Reading a minibinder's interface with a DUF4269 domain-containing protein

The binder covers a surface of a DUF4269 domain-containing protein that runs from strands rich in charged side chains to a helix and loop bearing exposed nonpolar ones. The binder has 69 residues and meets this surface with two helices and its loops. All structures and outcomes here come from computation, not experiment.

Target: MDIYKFNNIEYLNEESSNQVQKNAYKILKENKIIEILKEFEPILAGTIPIEIDIIGSDLDICCCWKDHDDDNNKEKLISTIEKNFSSYKDFKIKKNHIVNGVETIFSEFEIDGFQFEIFCQNIPTKQQNAYRHMIIEYQILFEKGESFKNDIINLKKFGLKTEPAFAKLLNITGNPYIELLNYYKN

Starting binder: QPYYYYVQPGSDEGYVLFLKELIKDLKDLGTKSDKRRFELFKKQLKKRGVKYSEEMKKLIKEAEKIINQ

Structure prediction before any mutation:
């Protein structure tokens, strides 16, 4: 089990990679998505990296604008998104959103049938909840095996989000987005 | 807030909780993924022959109103 493979997208294009992952790699490379966002610590999270996606699952990219003091890298990230992605189908950006008290920029658009979601905060991307959840979920999938993975996929096909689906099967009570982060802690 | 109530065997209370959480998401970012989860939910209830309670009908109507704005 290698969690460091998620530091870049190259794992999506290995012989052992599934077809959705190979297709995602091709779309990401052809459109230079990671290269365009390179200044903002881009990292691909969500279900496709850990193979619990369903039909229509999106590509979730976390970014960090890395402001310190009077920097304006937030505006640079907004400009980068608008300049490079605004011509894609169904492009949307929300610039003044707050998630759990944290200022957030959200963008979505579609390329060749893949739905993209760009989620940006002034938090290092490996400390963002989407990445932290993906890593814990990856570890649990390795521990629990194929039957558990299939049960997660079936819950998601009913419409559940990923973290609630994990909490359901693990008998975790309370807020799954918080409690799942503590799964391996004593 | 208990997310584990609204899946199999499925109860009215669980379905109502799912719809309430979905409506929060639709009002928040209202992503295409949120809208897709709503359609998946309705499709599964229809496949299972679940009849909508009055509370479910109300919440489904509210969700549809938000989506169609």
């Amino acid at each position: 089990m290698d969690i460091y493979k998620f530091n870049n997208i190259e794992y999506l294009n290995e012989e052992s990679s599934n077809q959705v992952q190979k297709n995602a790699y091709k779309i990401l490379k052809e459109n230079k998505i990671i290269e365009i966002l390179k200044e903002f610590e881009p990292i691909l999270a969500g279900t496709i990296p850990i193979e619990i996606d369903i039909i229509g699952s999106d590509l979730d990219i976390c970014c960090c604008w890395k402001d310190h003091d009077d920097d304006n890298n937030k505006e640079k990230l907004i400009s980068t998104i608008e300049k490079n992605f605004s011509s894609y189908k169904d492009f949307k950006i929300k610039k003044n959103h707050i998630v759990n008290g944290v200022e957030t920029i959200f963008s979505e658009f579609e390329i060749d049938g893949f739905q993209f979601e760009i989620f940006c905060q002034n938090i290092p991307t490996k400390q963002q909840n989407a990445y932290r959840h993906m890593i814990i979920e990856y570890q649990i999938l390795f521990e629990k095996g194929e039957s558990f993975k299939n049960d997660i996929i079936n819950l998601k096909k009913f419409g559940l989000k990923t973290e609630p689906a994990f909490a359901k099967l693990l008998n975790i009570t309370g807020n799954p987005y918080i409690e799942l982060l503590n799964y391996y802690k004593n | 807030q208990p997310y584990y109530y609204y899946v199999q065997p499925g109860s009215d209370e669980g379905y109502v909780l799912f719809l309430k959480e979905l409506i929060k998401d639709l009002k928040d970012l209202g992503t295409k993924s949120d809208k897709r989860r709503f359609e998946l939910f309705k499709k599964q209830l229809k496949k299972r022959g679940v009849k909508y309670s009055e509370e479910m009908k109300k919440l489904i109507k509210e969700a549809e109103k938000i989506i169609n704005q």

Each mutant edits the running best, initially the starting binder, and is compared with it.

Is Asp28Tyr predicted to bind better, worse or the same? Much worse. In the binder's first helix, Asp28 hydrogen-bonds to the target's His97 and makes a backbone hydrogen bond with its Lys94. Tyrosine reaches the target's Ile98 backbone and Val99 instead, apparently a poor trade for the short acid's bonds.

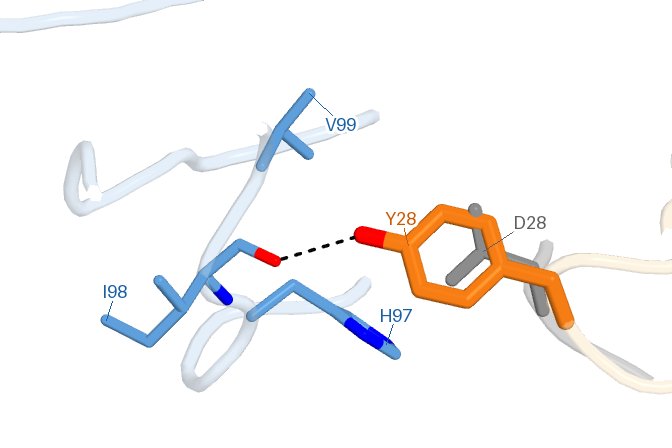
Asp28Tyr near target His97, Ile98 and Val99, with the old side chain gray, the new one orange and target residues blue. Here and below, any dashes link polar atoms that lie close in one sampled model; the text counts only contacts that most of the models share.

What's the verdict on Leu29Tyr+Lys32Val? Very unfavourable for predicted binding. The binder's Leu29 rests against target His97 and Phe106, while its Lys32, in the second helix, forms salt bridges with target Asp90 and Glu110. The mutant has no reliable pose; added bulk, lost charge or both could be responsible.

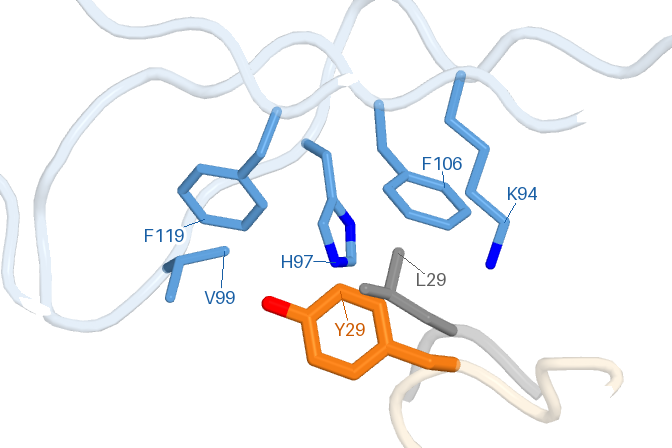
Leu29Tyr near target Lys94, His97 and Phe106.

Is binding impaired by Lys32Gln+Ser33Arg? No, it is predicted to be roughly preserved. The binder's Gln32 gives up lysine's salt bridges but keeps a backbone hydrogen bond with target Glu108. Next door, arginine pairs with target Asp58, Asp60 and Glu117, which serine scarcely reached. Gains may offset losses.

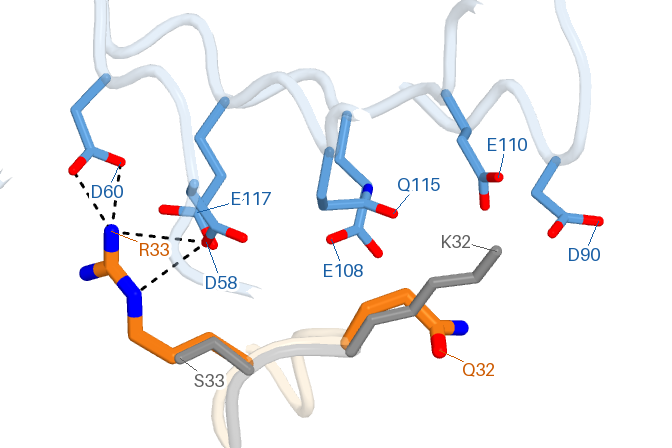
Lys32Gln+Ser33Arg near target Asp58, Asp60, Asp90, Glu110 and Glu117.

Does Tyr4Thr+Thr31Met help or harm? It harms predicted binding greatly. Both are loop edits. Thr4 gains contact with target Tyr177, and Met31 touches target Lys92, Lys94, Phe106 and Glu108, where threonine met Phe106 and Glu117. But the binder shifts, pulling its Tyr15, Phe18 and Phe41 off target Phe158 and Gly159, which probably outweighs the gains.

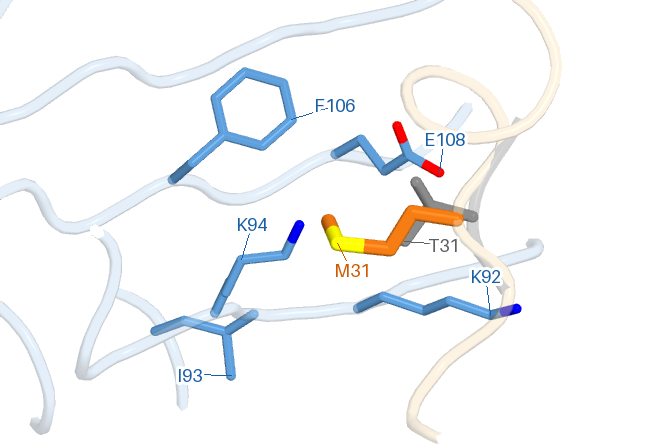
Thr31Met near target Lys94, Phe106 and Glu108, with the old binder overlaid on the new pose.

How does Phe18Met+Asp25Tyr compare? Far worse, by prediction. In the binder's first helix, Phe18 lies against target Gly159 and Asp25 forms a salt bridge with target Lys161. With both ring and charge replaced, no dependable pose emerges, and the blame cannot be divided.

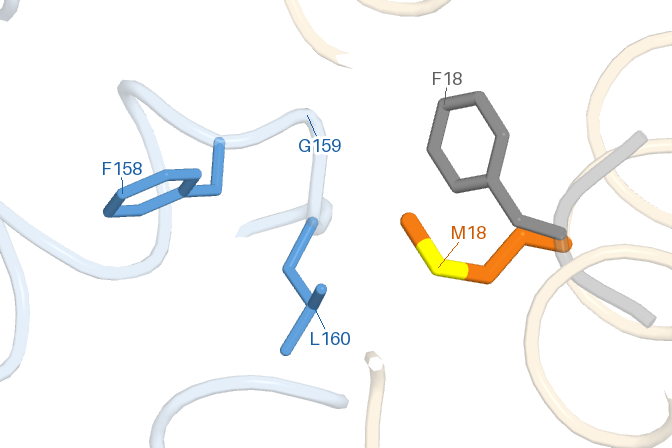
Phe18Met near target Phe158, Gly159 and Leu160.

What's the verdict on Tyr3Gln+Leu40Tyr? Strongly unfavourable for modelled binding. The binder's loop residue Tyr3 covers target Pro164 and Pro176, while its Leu40, in the second helix, grazes target Ile54 and Lys156 through Gly159. The mutant cannot be placed with confidence, perhaps through losing one ring or having to accommodate another.

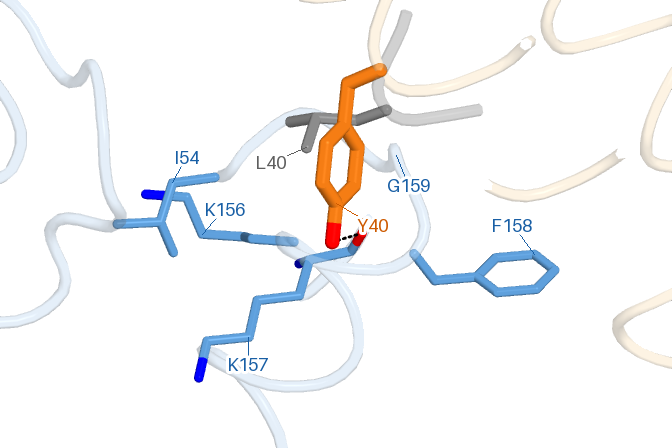
Leu40Tyr near target Ile54 and Lys156 through Gly159.

Is binding impaired by Tyr6Ile+Leu40Asp? Yes, severely, in the prediction. The binder's Ile6 keeps tyrosine's contact with target Leu160 and adds Lys168, but Asp40 makes no lasting contact. Contacts with target His97, Asp90 and Gly56 are lost elsewhere, suggesting a wider loosening.

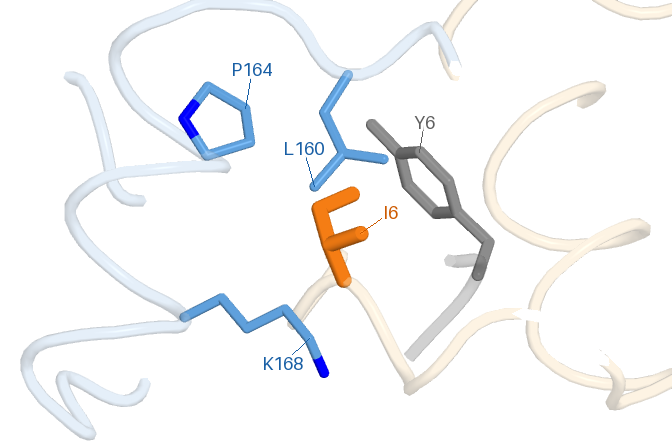
Tyr6Ile near target Leu160, Pro164 and Lys168, with the old binder overlaid on the new pose.

Does Leu40Asp alone help or harm? It harms computed binding greatly, so it could account for the previous result. Aspartate again fails to engage, and despite some new packing elsewhere, the binder loses Tyr15's contact with target Phe158 and Asp28's bond to target His97. A partly buried charge without a partner may be the cost.

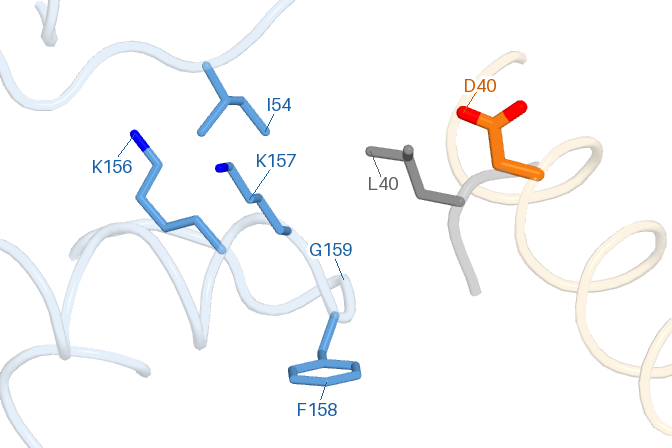
Leu40Asp near target Ile54 and Lys156 through Gly159.

Is Asp25Glu+Arg48Leu better, worse or the same? Predicted binding is much worse. The binder's Glu25 retains the salt bridge with target Lys161, and Leu48, in the second helix, touches target Phe158 as arginine did. The contacts do not explain the drop.

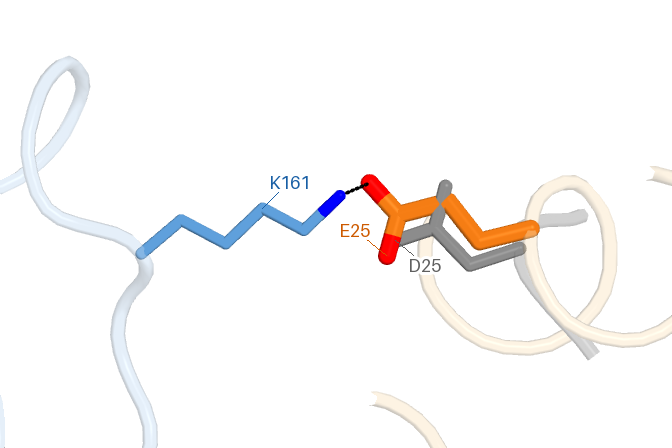
Asp25Glu beside target Lys161.

What's the verdict on Tyr15Glu? Unfavourable, with weaker binding expected. From the binder's first helix, Tyr15 presses against target Phe158, whereas glutamate only brushes it. A charged side chain is probably poor cover for an aromatic ring.

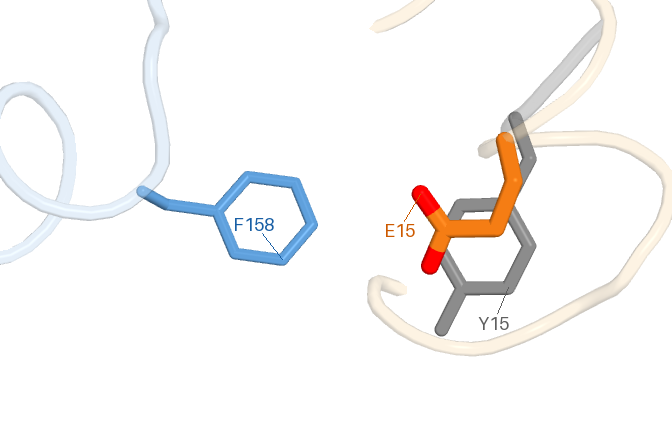
Tyr15Glu beside target Phe158.

Is binding impaired by Leu40Phe? Yes, the predicted loss is large. Leucine's light contact with the target around Gly159 gives way to no credible pose at all. Since aspartate also fares badly, this binder position seems to need a side chain that is nonpolar but modest in size.

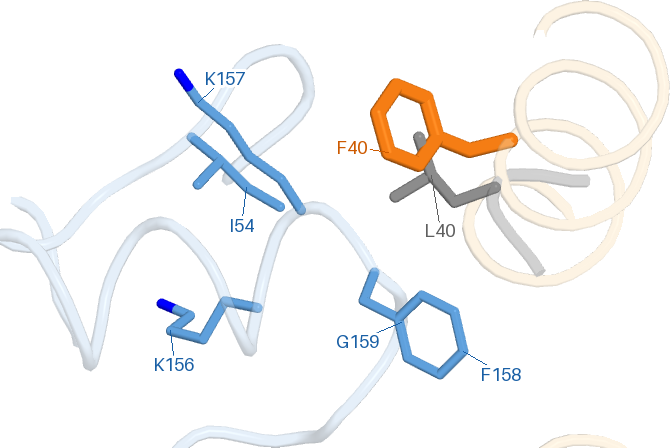
Leu40Phe near target Ile54 and Lys156 through Gly159.

Does Lys32Arg help or harm? Neither, really, as modelled. Arginine keeps the salt bridges with target Asp90 and Glu110 and adds a hydrogen bond to target Gln115. Either long, positive side chain appears to suit this acidic patch, so the running best stays.

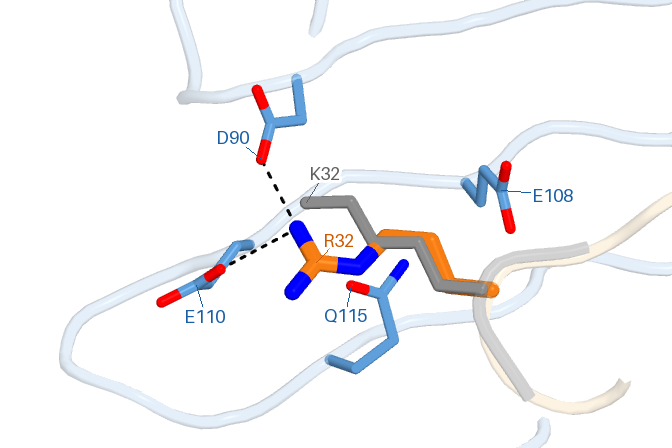
Lys32Arg near target Asp90, Glu108, Glu110 and Gln115.

How does Phe41Tyr compare? Worse, by prediction. In the binder's second helix, Phe41 sits against target Phe158. Tyrosine hardly reaches that ring, and the binder's Tyr15 loses it too. The added hydroxyl seems to disturb a snug aromatic cluster.

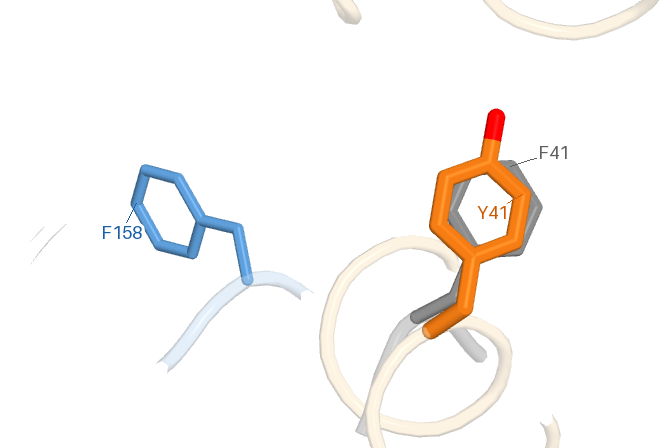
Phe41Tyr beside target Phe158.

What's the verdict on Pro9Leu? Favourable: predicted binding improves. Pro9, in the binder's opening loop, has no consistent target contact, while leucine settles against target Leu160, plausibly extending the nonpolar cover. This mutant becomes the running best.

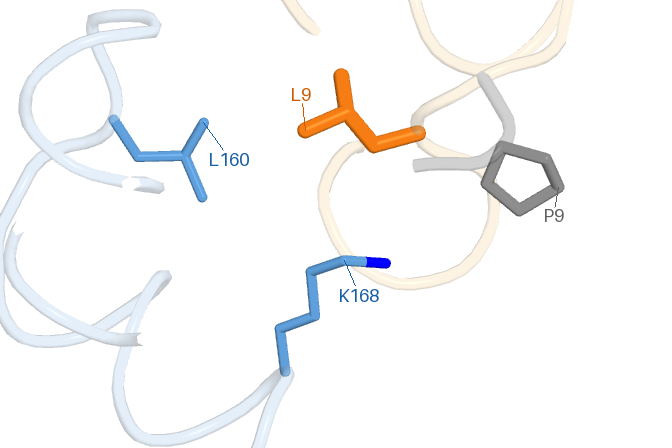
Pro9Leu near target Leu160 and Lys168, with the old binder overlaid on the new pose.

Is binding impaired by Asp25Lys+Lys32Ile, on top of Leu9? Yes, heavily, according to the prediction. The edits remove the binder's salt bridges with target Lys161 and Asp90 and put a like charge near Lys161. No trustworthy pose results, and either edit could be the cause.

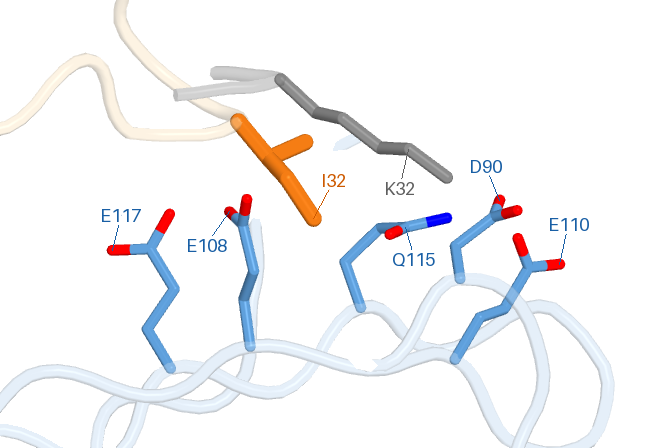
Lys32Ile near target Asp90, Glu108, Glu110 and Gln115.

Does Arg37Leu+Leu40Tyr help or harm? It harms expected binding greatly. The binder's Arg37 hydrogen-bonds to the backbone of target Gly159, despite the like charge of target Lys161 nearby, and Leu40 also rests on that glycine. The mutant has no convincing pose. Crowding at position 40 would fit the phenylalanine result, leaving the arginine's importance unresolved.

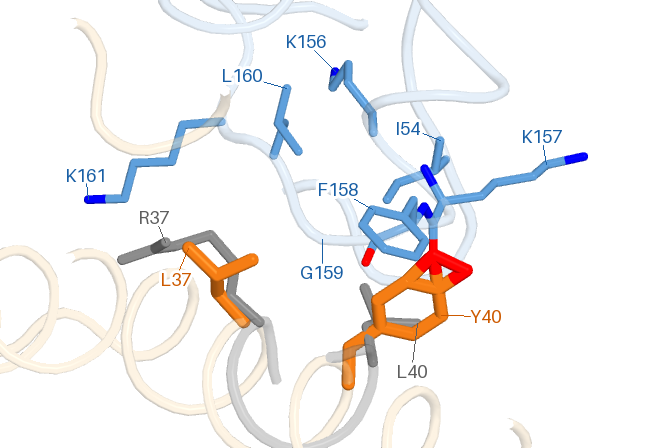
Arg37Leu+Leu40Tyr near target Phe158, Gly159 and Lys161.

Is Gln8Asp+Gln44Ala better, worse or the same? Better, by prediction. Neither residue at the binder's loop position 8 holds a target contact. In the second helix, Ala44 touches target Phe158 as glutamine did, while binder Leu29 loses its backbone hydrogen bond with target Lys94. A small side chain might fit the ring more easily, but the contacts leave the gain unexplained and neither edit is isolated. Both are carried forward.

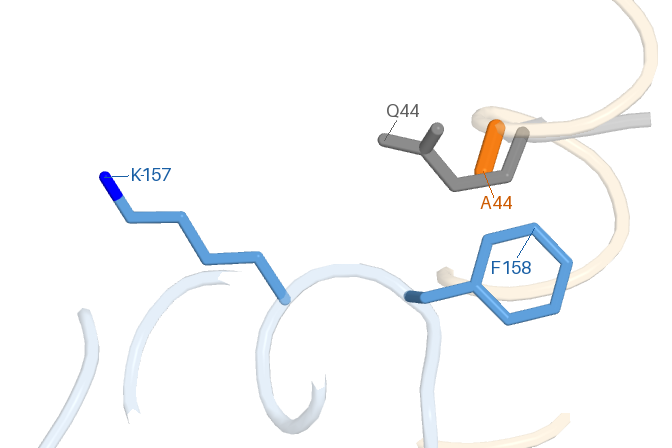
Gln44Ala near target Lys157 and Phe158.

The overall best combines Gln8Asp+Pro9Leu+Gln44Ala. It has a confidently modelled interface and is predicted to bind far better than the starting binder.

Final binder: QPYYYYVDLGSDEGYVLFLKELIKDLKDLGTKSDKRRFELFKKALKKRGVKYSEEMKKLIKEAEKIINQ

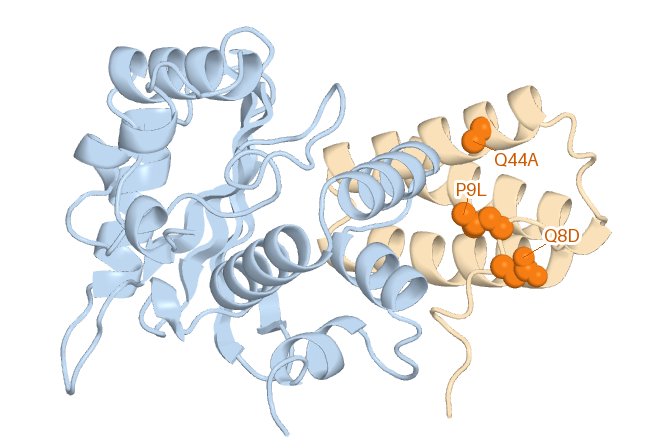
The final complex, with the target pale blue, the binder pale orange and side chains that differ from the start as orange spheres.

The predictions favour close, largely nonpolar cover of the target's Phe158, Gly159 and Leu160. On the binder, that means leucine at 9 and 40, tyrosine at 15 and phenylalanine at 41, with Phe18, Ala44, Leu45 and Arg48 completing the modelled patch. They also favour keeping the polar partners: binder Asp28 for target His97, and lysine or arginine at binder position 32 for target Asp90, though glutamine there is tolerated alongside Arg33. Binder Asp25, facing target Lys161, is also worth keeping, although it is only ever changed in pairs.

The predictions argue against an acid at binder positions 15 or 40, an aromatic ring at 28 or 40, and an added hydroxyl at 41. Extra contacts elsewhere appear to be worth little if they pull the binder away from the target's Phe158.